Student: The target is the lambda phage DNA excisionase Xis, from Shewanella: MFQQEIEAMQGKVVQQFFSPAQLAKALGIGTTKLYQLFKLEDFPKPTTNPHFKNKYNFQEVKAWIYENEQ

The starting nanobody, numbered sequentially, is: EVQLLESGGGLVQPGGSLRLSCAASGRTYIFNIMAWFRQAPGKERELVSEILQGGSTKYADSVKGRFTISRDNSKNTLYLQMNSLKPEDTAVYYCNAIALLGDRFYKYWGQGTLVTVSS

Modelled complex:
Amino acid sequence: MFQQEIEAMQGKVVQQFFSPAQLAKALGIGTTKLYQLFKLEDFPKPTTNPHFKNKYNFQEVKAWIYENEQ
Amino acid sequence: EVQLLESGGGLVQPGGSLRLSCAASGRTYIFNIMAWFRQAPGKERELVSEILQGGSTKYADSVKGRFTISRDNSKNTLYLQMNSLKPEDTAVYYCNAIALLGDRFYKYWGQGTLVTVSS
């Protein structure tokens, strides 16, 4: 098994809450573009959990992406 | 504009392997999300695996450990290595790609490639 595949398998812990920078990196978009998405009325809001200040639920973000068909 | 072309489907015996490919043609973008879905006769289309541009992957429980998704961003090509195939994997497999253009996500679907796992 190639080292890159081993590292991917070892990183199986699924992160649920993402900062804006982490969202941008995961989706491969610029932070300026991401903040434009945050302004959309129906874009998921940050979690209300005080232990995850300014964090987004990634599953909610993905669901939003899939539901906004063009 | 963008067309997704799947290939690599076919008839295979249980325990066999296949590698699916999905190549983008026409005007190509860097896709933010690429995925494989499948639809078996009489069933709803289900997510098999997805891969984000950042490299993160997700697999349906039914294929974990047997299927490996990968992508080659330089070729805008998505792959699915399917090992230890079972009759339950028989389905039409669809390539899905999502690109952010401006402030909108555009979704593209291939026409599908049939995988039949049968003795």

Tutor: Every structure and binding effect here is computed by a model, not measured.

Student: What does p.Ile33Tyr/p.Leu100Phe/p.Asp103Phe do to the nanobody?

Tutor: Predicted binding is reduced. The model cannot place the binder confidently with or without these aromatics in CDR1 and CDR3, so contacts offer no explanation. The start remains the reference.

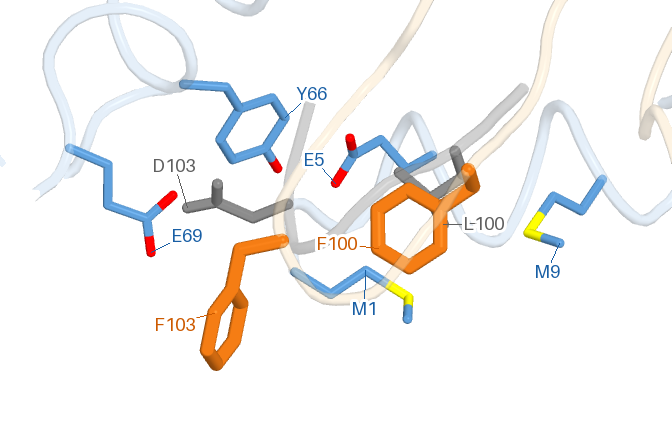
Close-up of p.Leu100Phe/p.Asp103Phe with target Met1, Glu5, Met9, Tyr66 and Glu69, the old binder overlaid on the new pose (old side chains gray, new orange, target blue). Dashes in these pictures mark polar contacts in a single prediction; only those that persist from model to model count as bonds in the text.

Student: And p.Asp103Leu alone?

Tutor: Predicted binding is much stronger, making this the reference. A confident pose appears, with CDR3's Leu103 against the target's helical Gln36 and Leu37. Leucine probably suits this greasy spot, where burying a charged aspartate would be costly.

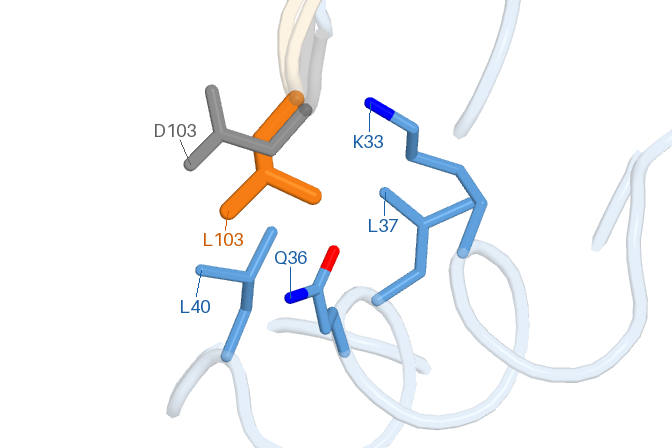
p.Asp103Leu with target Lys33, Gln36, Leu37 and Leu40.

Student: What about adding p.Ala35Val/p.Gly54Glu/p.Lys107Asn?

Tutor: The modelled interface deteriorates sharply, leaving no reliable pose. In the reference, Ala35 grazes target Tyr66, Gly54 makes a backbone hydrogen bond with target Ala26, and Lys107 forms a salt bridge with target Glu69. Any of the mutations could be responsible.

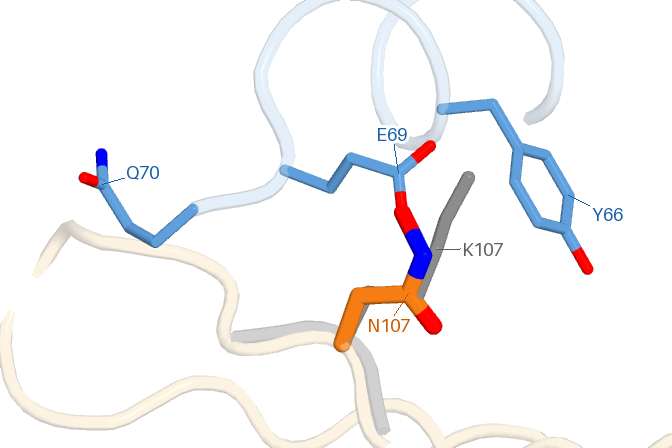
p.Lys107Asn with target Tyr66, Glu69 and Gln70.

Student: How does p.Gln53Tyr/p.Tyr106Val fare?

Tutor: Computed binding goes up, and both mutations are kept. In CDR2, Gln53 rests on target Gly28; tyrosine also covers target Leu27 and bonds backbone to backbone with target Ala26. That plausibly outweighs binder positions 105 and 106 letting go of target Gln70, though neither mutation is tested alone.

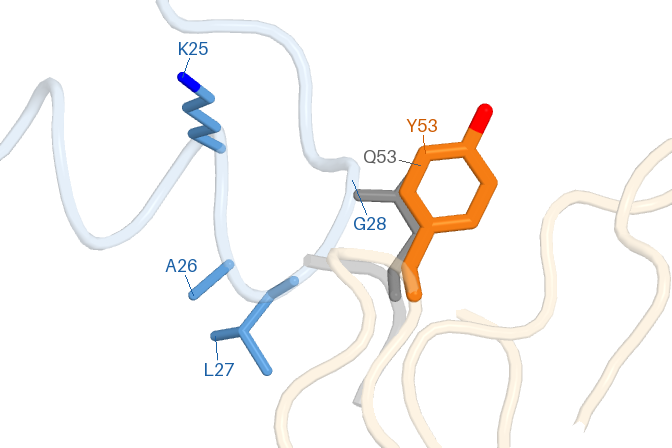
p.Gln53Tyr with target Lys25 to Gly28, the old binder overlaid on the new pose.

Student: What follows from p.Leu52Ile/p.Tyr53Val/p.Tyr59Lys?

Tutor: This variant is far less likely to bind, by the model. Ile52 keeps target Phe58 but loses Ala26, while Val53 only brushes the stretch that tyrosine covers and lacks its backbone bond. Binder position 59 has no lasting contact either way. Beta-branched side chains may fit this part of CDR2 poorly.

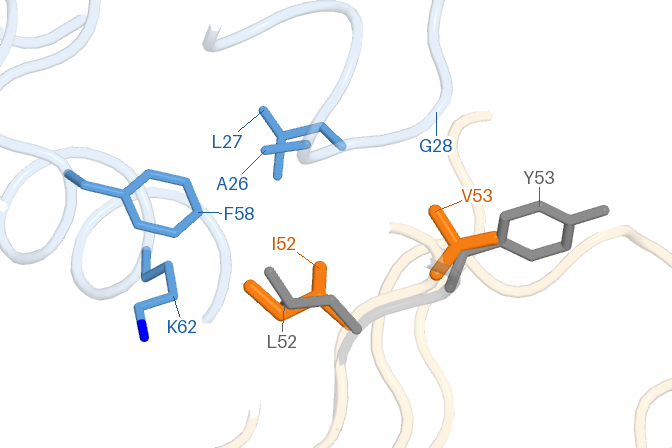
p.Leu52Ile/p.Tyr53Val with target Ala26 to Gly28, Phe58 and Lys62, the old binder overlaid on the new pose.

Student: And p.Leu103Asp/p.Phe105Ile?

Tutor: Predicted binding is weaker. The pose shifts, and Asp103 merely skims target Gln36 and Leu40, giving up Leu37. Ile105 retains target Leu37, Trp64 and Ile65, trading Ile29 for Asn68. I suspect the aspartate, given the earlier gain from replacing it.

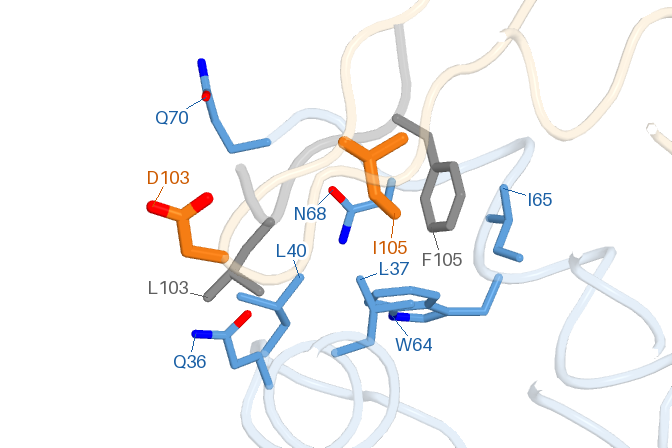
p.Leu103Asp/p.Phe105Ile with target Gln36, Leu37, Trp64 and Ile65.

Student: What happens with p.Asn32Leu/p.Tyr53Arg/p.Lys58Tyr?

Tutor: Computed binding drops steeply. Leu32 cannot make asparagine's hydrogen bond to the target's Leu27 backbone. Arg53 bonds to target Gly28 but abandons Ala26 and Leu27, and the pose moves. Removing the binder's Lys58 from beside the like-charged target Lys62 does not compensate.

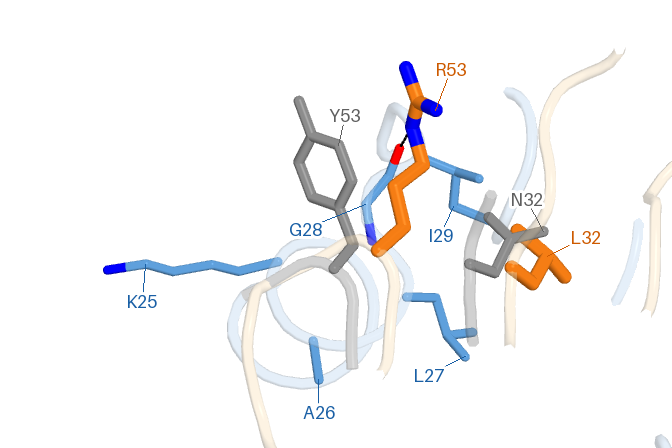
p.Asn32Leu/p.Tyr53Arg with target Lys25 to Ile29.

Student: How about p.Asn32Ser/p.Ser56Ile/p.Leu101Ile?

Tutor: The modelled interface improves, and this becomes the reference. Ser32 preserves the bond to target Leu27 and also nestles against it. Ile56 reaches target Phe18 and Phe58, a hydrophobic patch that serine leaves unused. Binder position 101 stays out of steady contact, so the other mutations are likelier contributors.

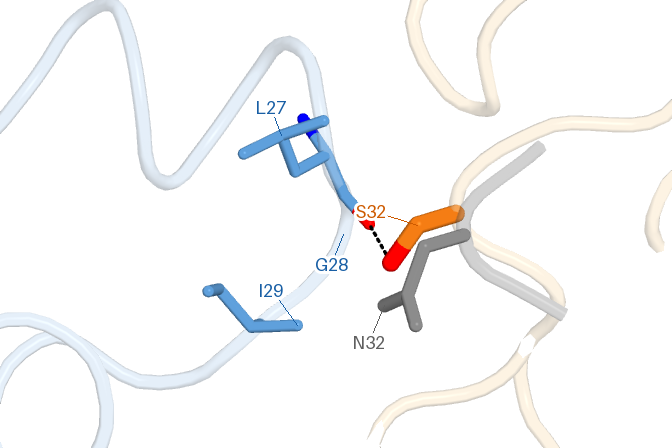
p.Asn32Ser with target Leu27, Gly28 and Ile29.

Student: What does p.Ser32Leu do by itself?

Tutor: Predicted binding is reduced. Leucine touches target Leu27 and Ile29 but loses the hydrogen bond, and the binder's Tyr53 loses its bond to target Ala26. This CDR1 site seems to prefer a small hydrogen-bond donor to extra bulk.

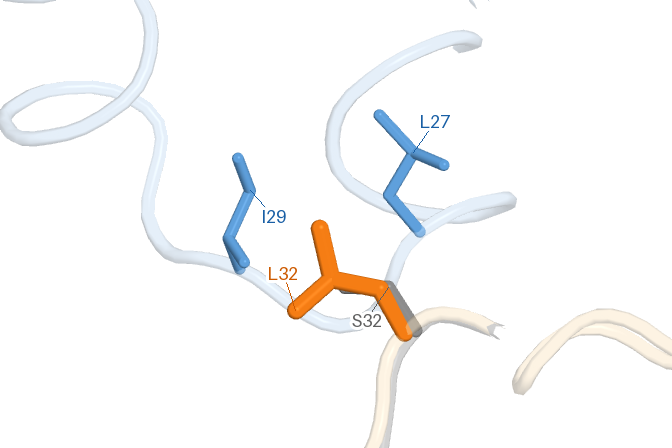
p.Ser32Leu with target Leu27 and Ile29.

Student: And p.Ser32Asn/p.Glu50Thr/p.Phe105Ile?

Tutor: Predicted binding is far weaker, and no trustworthy pose remains to show the cause. In the reference, Ser32 holds target Leu27, Phe105 lies on target Leu37, Trp64 and Ile65, and Glu50 makes a salt bridge to target Lys62 and a hydrogen bond to Tyr66. Threonine is shorter and uncharged, and earlier variants hold a pose with Asn32 or Ile105, so losing Glu50 is my main suspect.

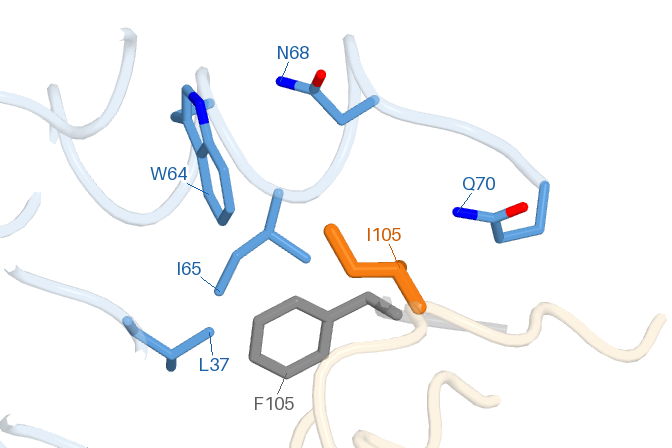
p.Phe105Ile with target Leu37, Trp64, Ile65, Asn68 and Gln70.

Student: What comes of p.Gly102Leu?

Tutor: Predicted binding is essentially unchanged, so the reference stays. Glycine's backbone bond to target Lys33 disappears and leucine finds no stable partner, suggesting that this CDR3 bond is dispensable.

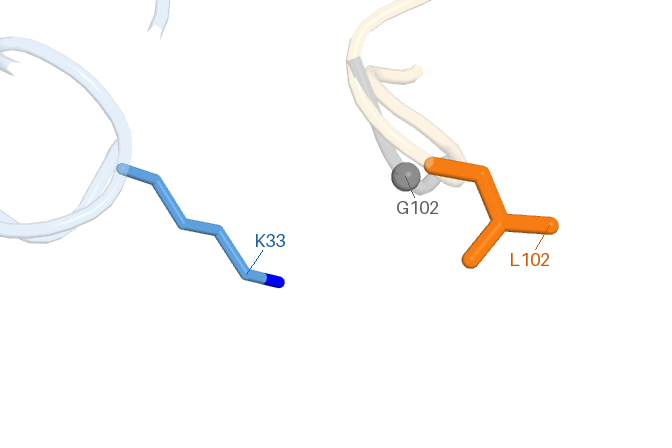
p.Gly102Leu with target Lys33.

Student: What about p.Tyr53Asp/p.Gly54Phe/p.Ile98Val?

Tutor: The modelled interface deteriorates badly. Binder positions 53 and 54 both lose their backbone bonds to target Ala26: aspartate hardly meets the surface, and phenylalanine leans on target Lys25. Val98 keeps target Tyr66 but misses Ile65. Glycine may be what lets CDR2 approach so closely, although the mutations cannot be separated.

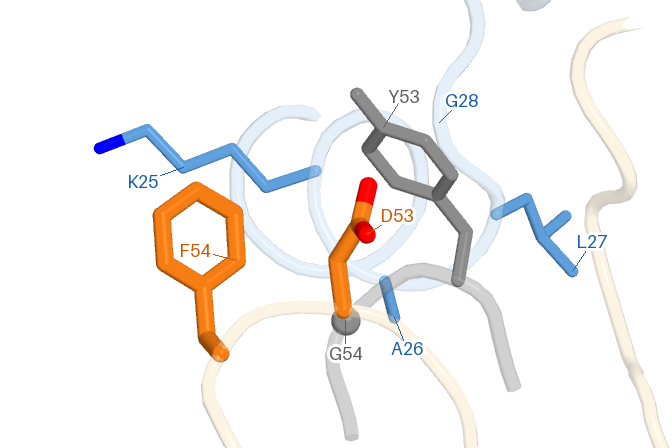
p.Tyr53Asp/p.Gly54Phe with target Lys25 to Gly28.

Student: And p.Gly102Glu/p.Leu103Gly/p.Lys107Glu?

Tutor: Computed binding goes down a long way. Positions 102 and 103 release target Lys33, Gln36 and Leu37, and the binder docks differently, with Glu107 leaving target Glu69 for Gly11, Lys12 and Val14. Losing the leucine anchor and bringing an acid toward Glu69 could both contribute.

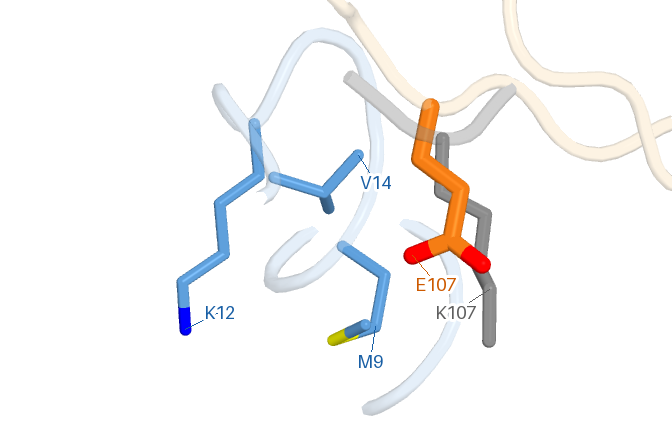
p.Lys107Glu with target Met9, Lys12 and Val14, the old binder overlaid on the new pose.

Student: How does p.Ile56Ser/p.Lys107Phe compare?

Tutor: It is less likely to bind, by the model. Phe107 adds target Ile65 and Tyr66 to lysine's Glu69 contact, but the binder's Ile33 loses those same residues. Ser56 also vacates target Phe18 and Phe58, so either mutation may be costly.

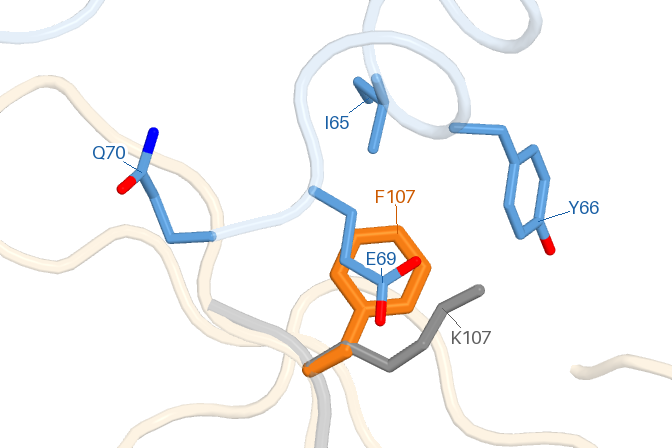
p.Lys107Phe with target Ile65, Tyr66, Glu69 and Gln70.

Student: What of p.Ile98Leu/p.Lys107Tyr?

Tutor: Predicted binding is weaker. Tyr107 still touches target Glu69 and hydrogen-bonds to the backbone of Ile65 and Tyr66. However, the binder's Leu98 and Ile33 lose target Ile65, and packing on target Phe58 and Leu37 slips. The new bonds apparently do not repay the disturbed hydrophobic fit.

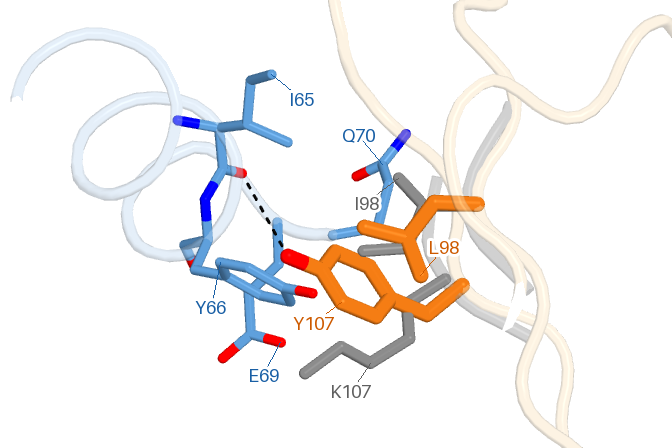
p.Ile98Leu/p.Lys107Tyr with target Ile65, Tyr66, Glu69 and Gln70.

Student: And p.Lys107Ser?

Tutor: Computed binding holds about level, and lysine stays. Serine keeps the contact with target Glu69, hydrogen-bonds to it and makes a backbone bond with target Gln70. A positive charge therefore seems unnecessary here.

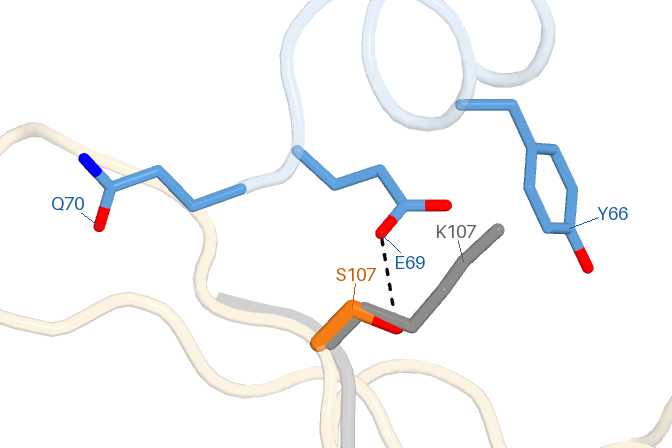
p.Lys107Ser with target Tyr66, Glu69 and Gln70.

Student: What does p.Ser32Met give?

Tutor: Predicted binding is greatly reduced. Like leucine, methionine lies against target Leu27 and Ile29 without serine's hydrogen bond. That supports a need for a small polar residue, though the contacts do not explain why this loss is larger.

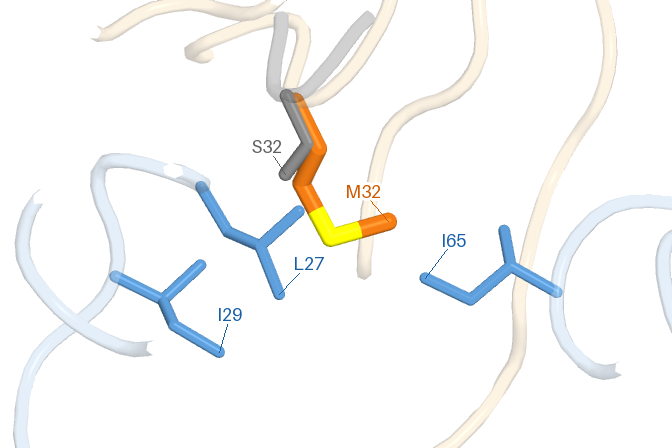
p.Ser32Met with target Leu27, Ile29 and Ile65.

Student: And p.Phe105Val?

Tutor: Predicted binding is practically unchanged, so the mutation is not kept. Valine retains target Trp64, Ile65 and the backbone bond with Gln70, exchanging Leu37 for Asn68. A smaller hydrophobic residue appears sufficient, which suggests that Ile105 is not the main problem in the earlier combinations.

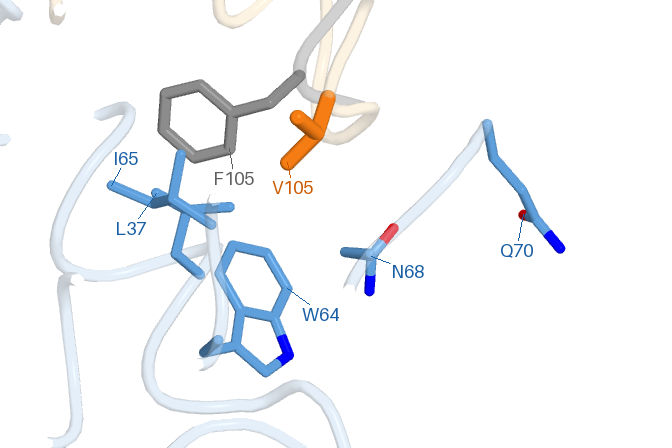
p.Phe105Val with target Leu37, Trp64, Ile65, Asn68 and Gln70.

Student: Which design is best overall?

Tutor: The reference carrying p.Asn32Ser/p.Gln53Tyr/p.Ser56Ile/p.Leu101Ile/p.Asp103Leu/p.Tyr106Val. Its predicted binding is far stronger than the start's, and the model is confident of its interface: EVQLLESGGGLVQPGGSLRLSCAASGRTYIFSIMAWFRQAPGKERELVSEILYGGITKYADSVKGRFTISRDNSKNTLYLQMNSLKPEDTAVYYCNAIALIGLRFVKYWGQGTLVTVSS

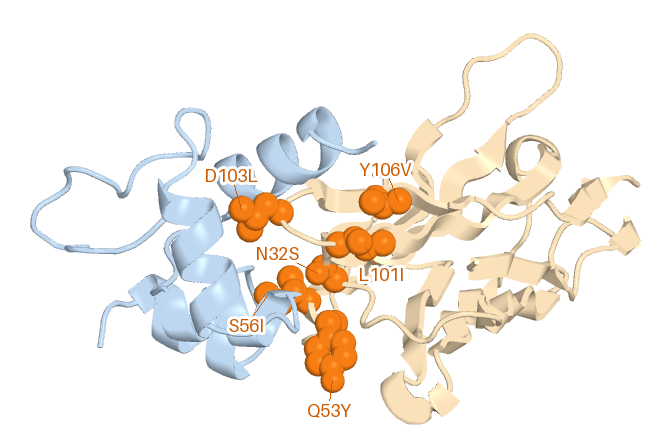
The final complex, with the target pale blue, the binder pale orange and side chains that differ from the start as orange spheres.

Student: So what does this target want from a binder?

Tutor: The predictions favor hydrophobic packing held in register by hydrogen bonds. The clearest single gain is Leu103 against target Gln36 and Leu37. Nearby, Leu100 meets target Ile29, Lys33 and Leu37, while Ile33, Ile98 and a hydrophobic residue at 105 cover the target's Trp64 to Tyr66 stretch.

Along target Ala26 to Gly28, they favor a small donor such as Ser32, with Leu52, Tyr53 and Gly54 fitting closely. Ile56 covers target Phe18 and Phe58, and Glu50 pairs with target Lys62 and Tyr66. Support for those CDR2 choices comes only from combined mutations.

The model tolerates leucine at binder position 102, valine at 105 and serine at 107. It disfavors bulky hydrophobic residues at 32 and aspartate at 103, as well as combinations that remove Tyr53, Gly54 or Glu50, or put an aromatic at 107.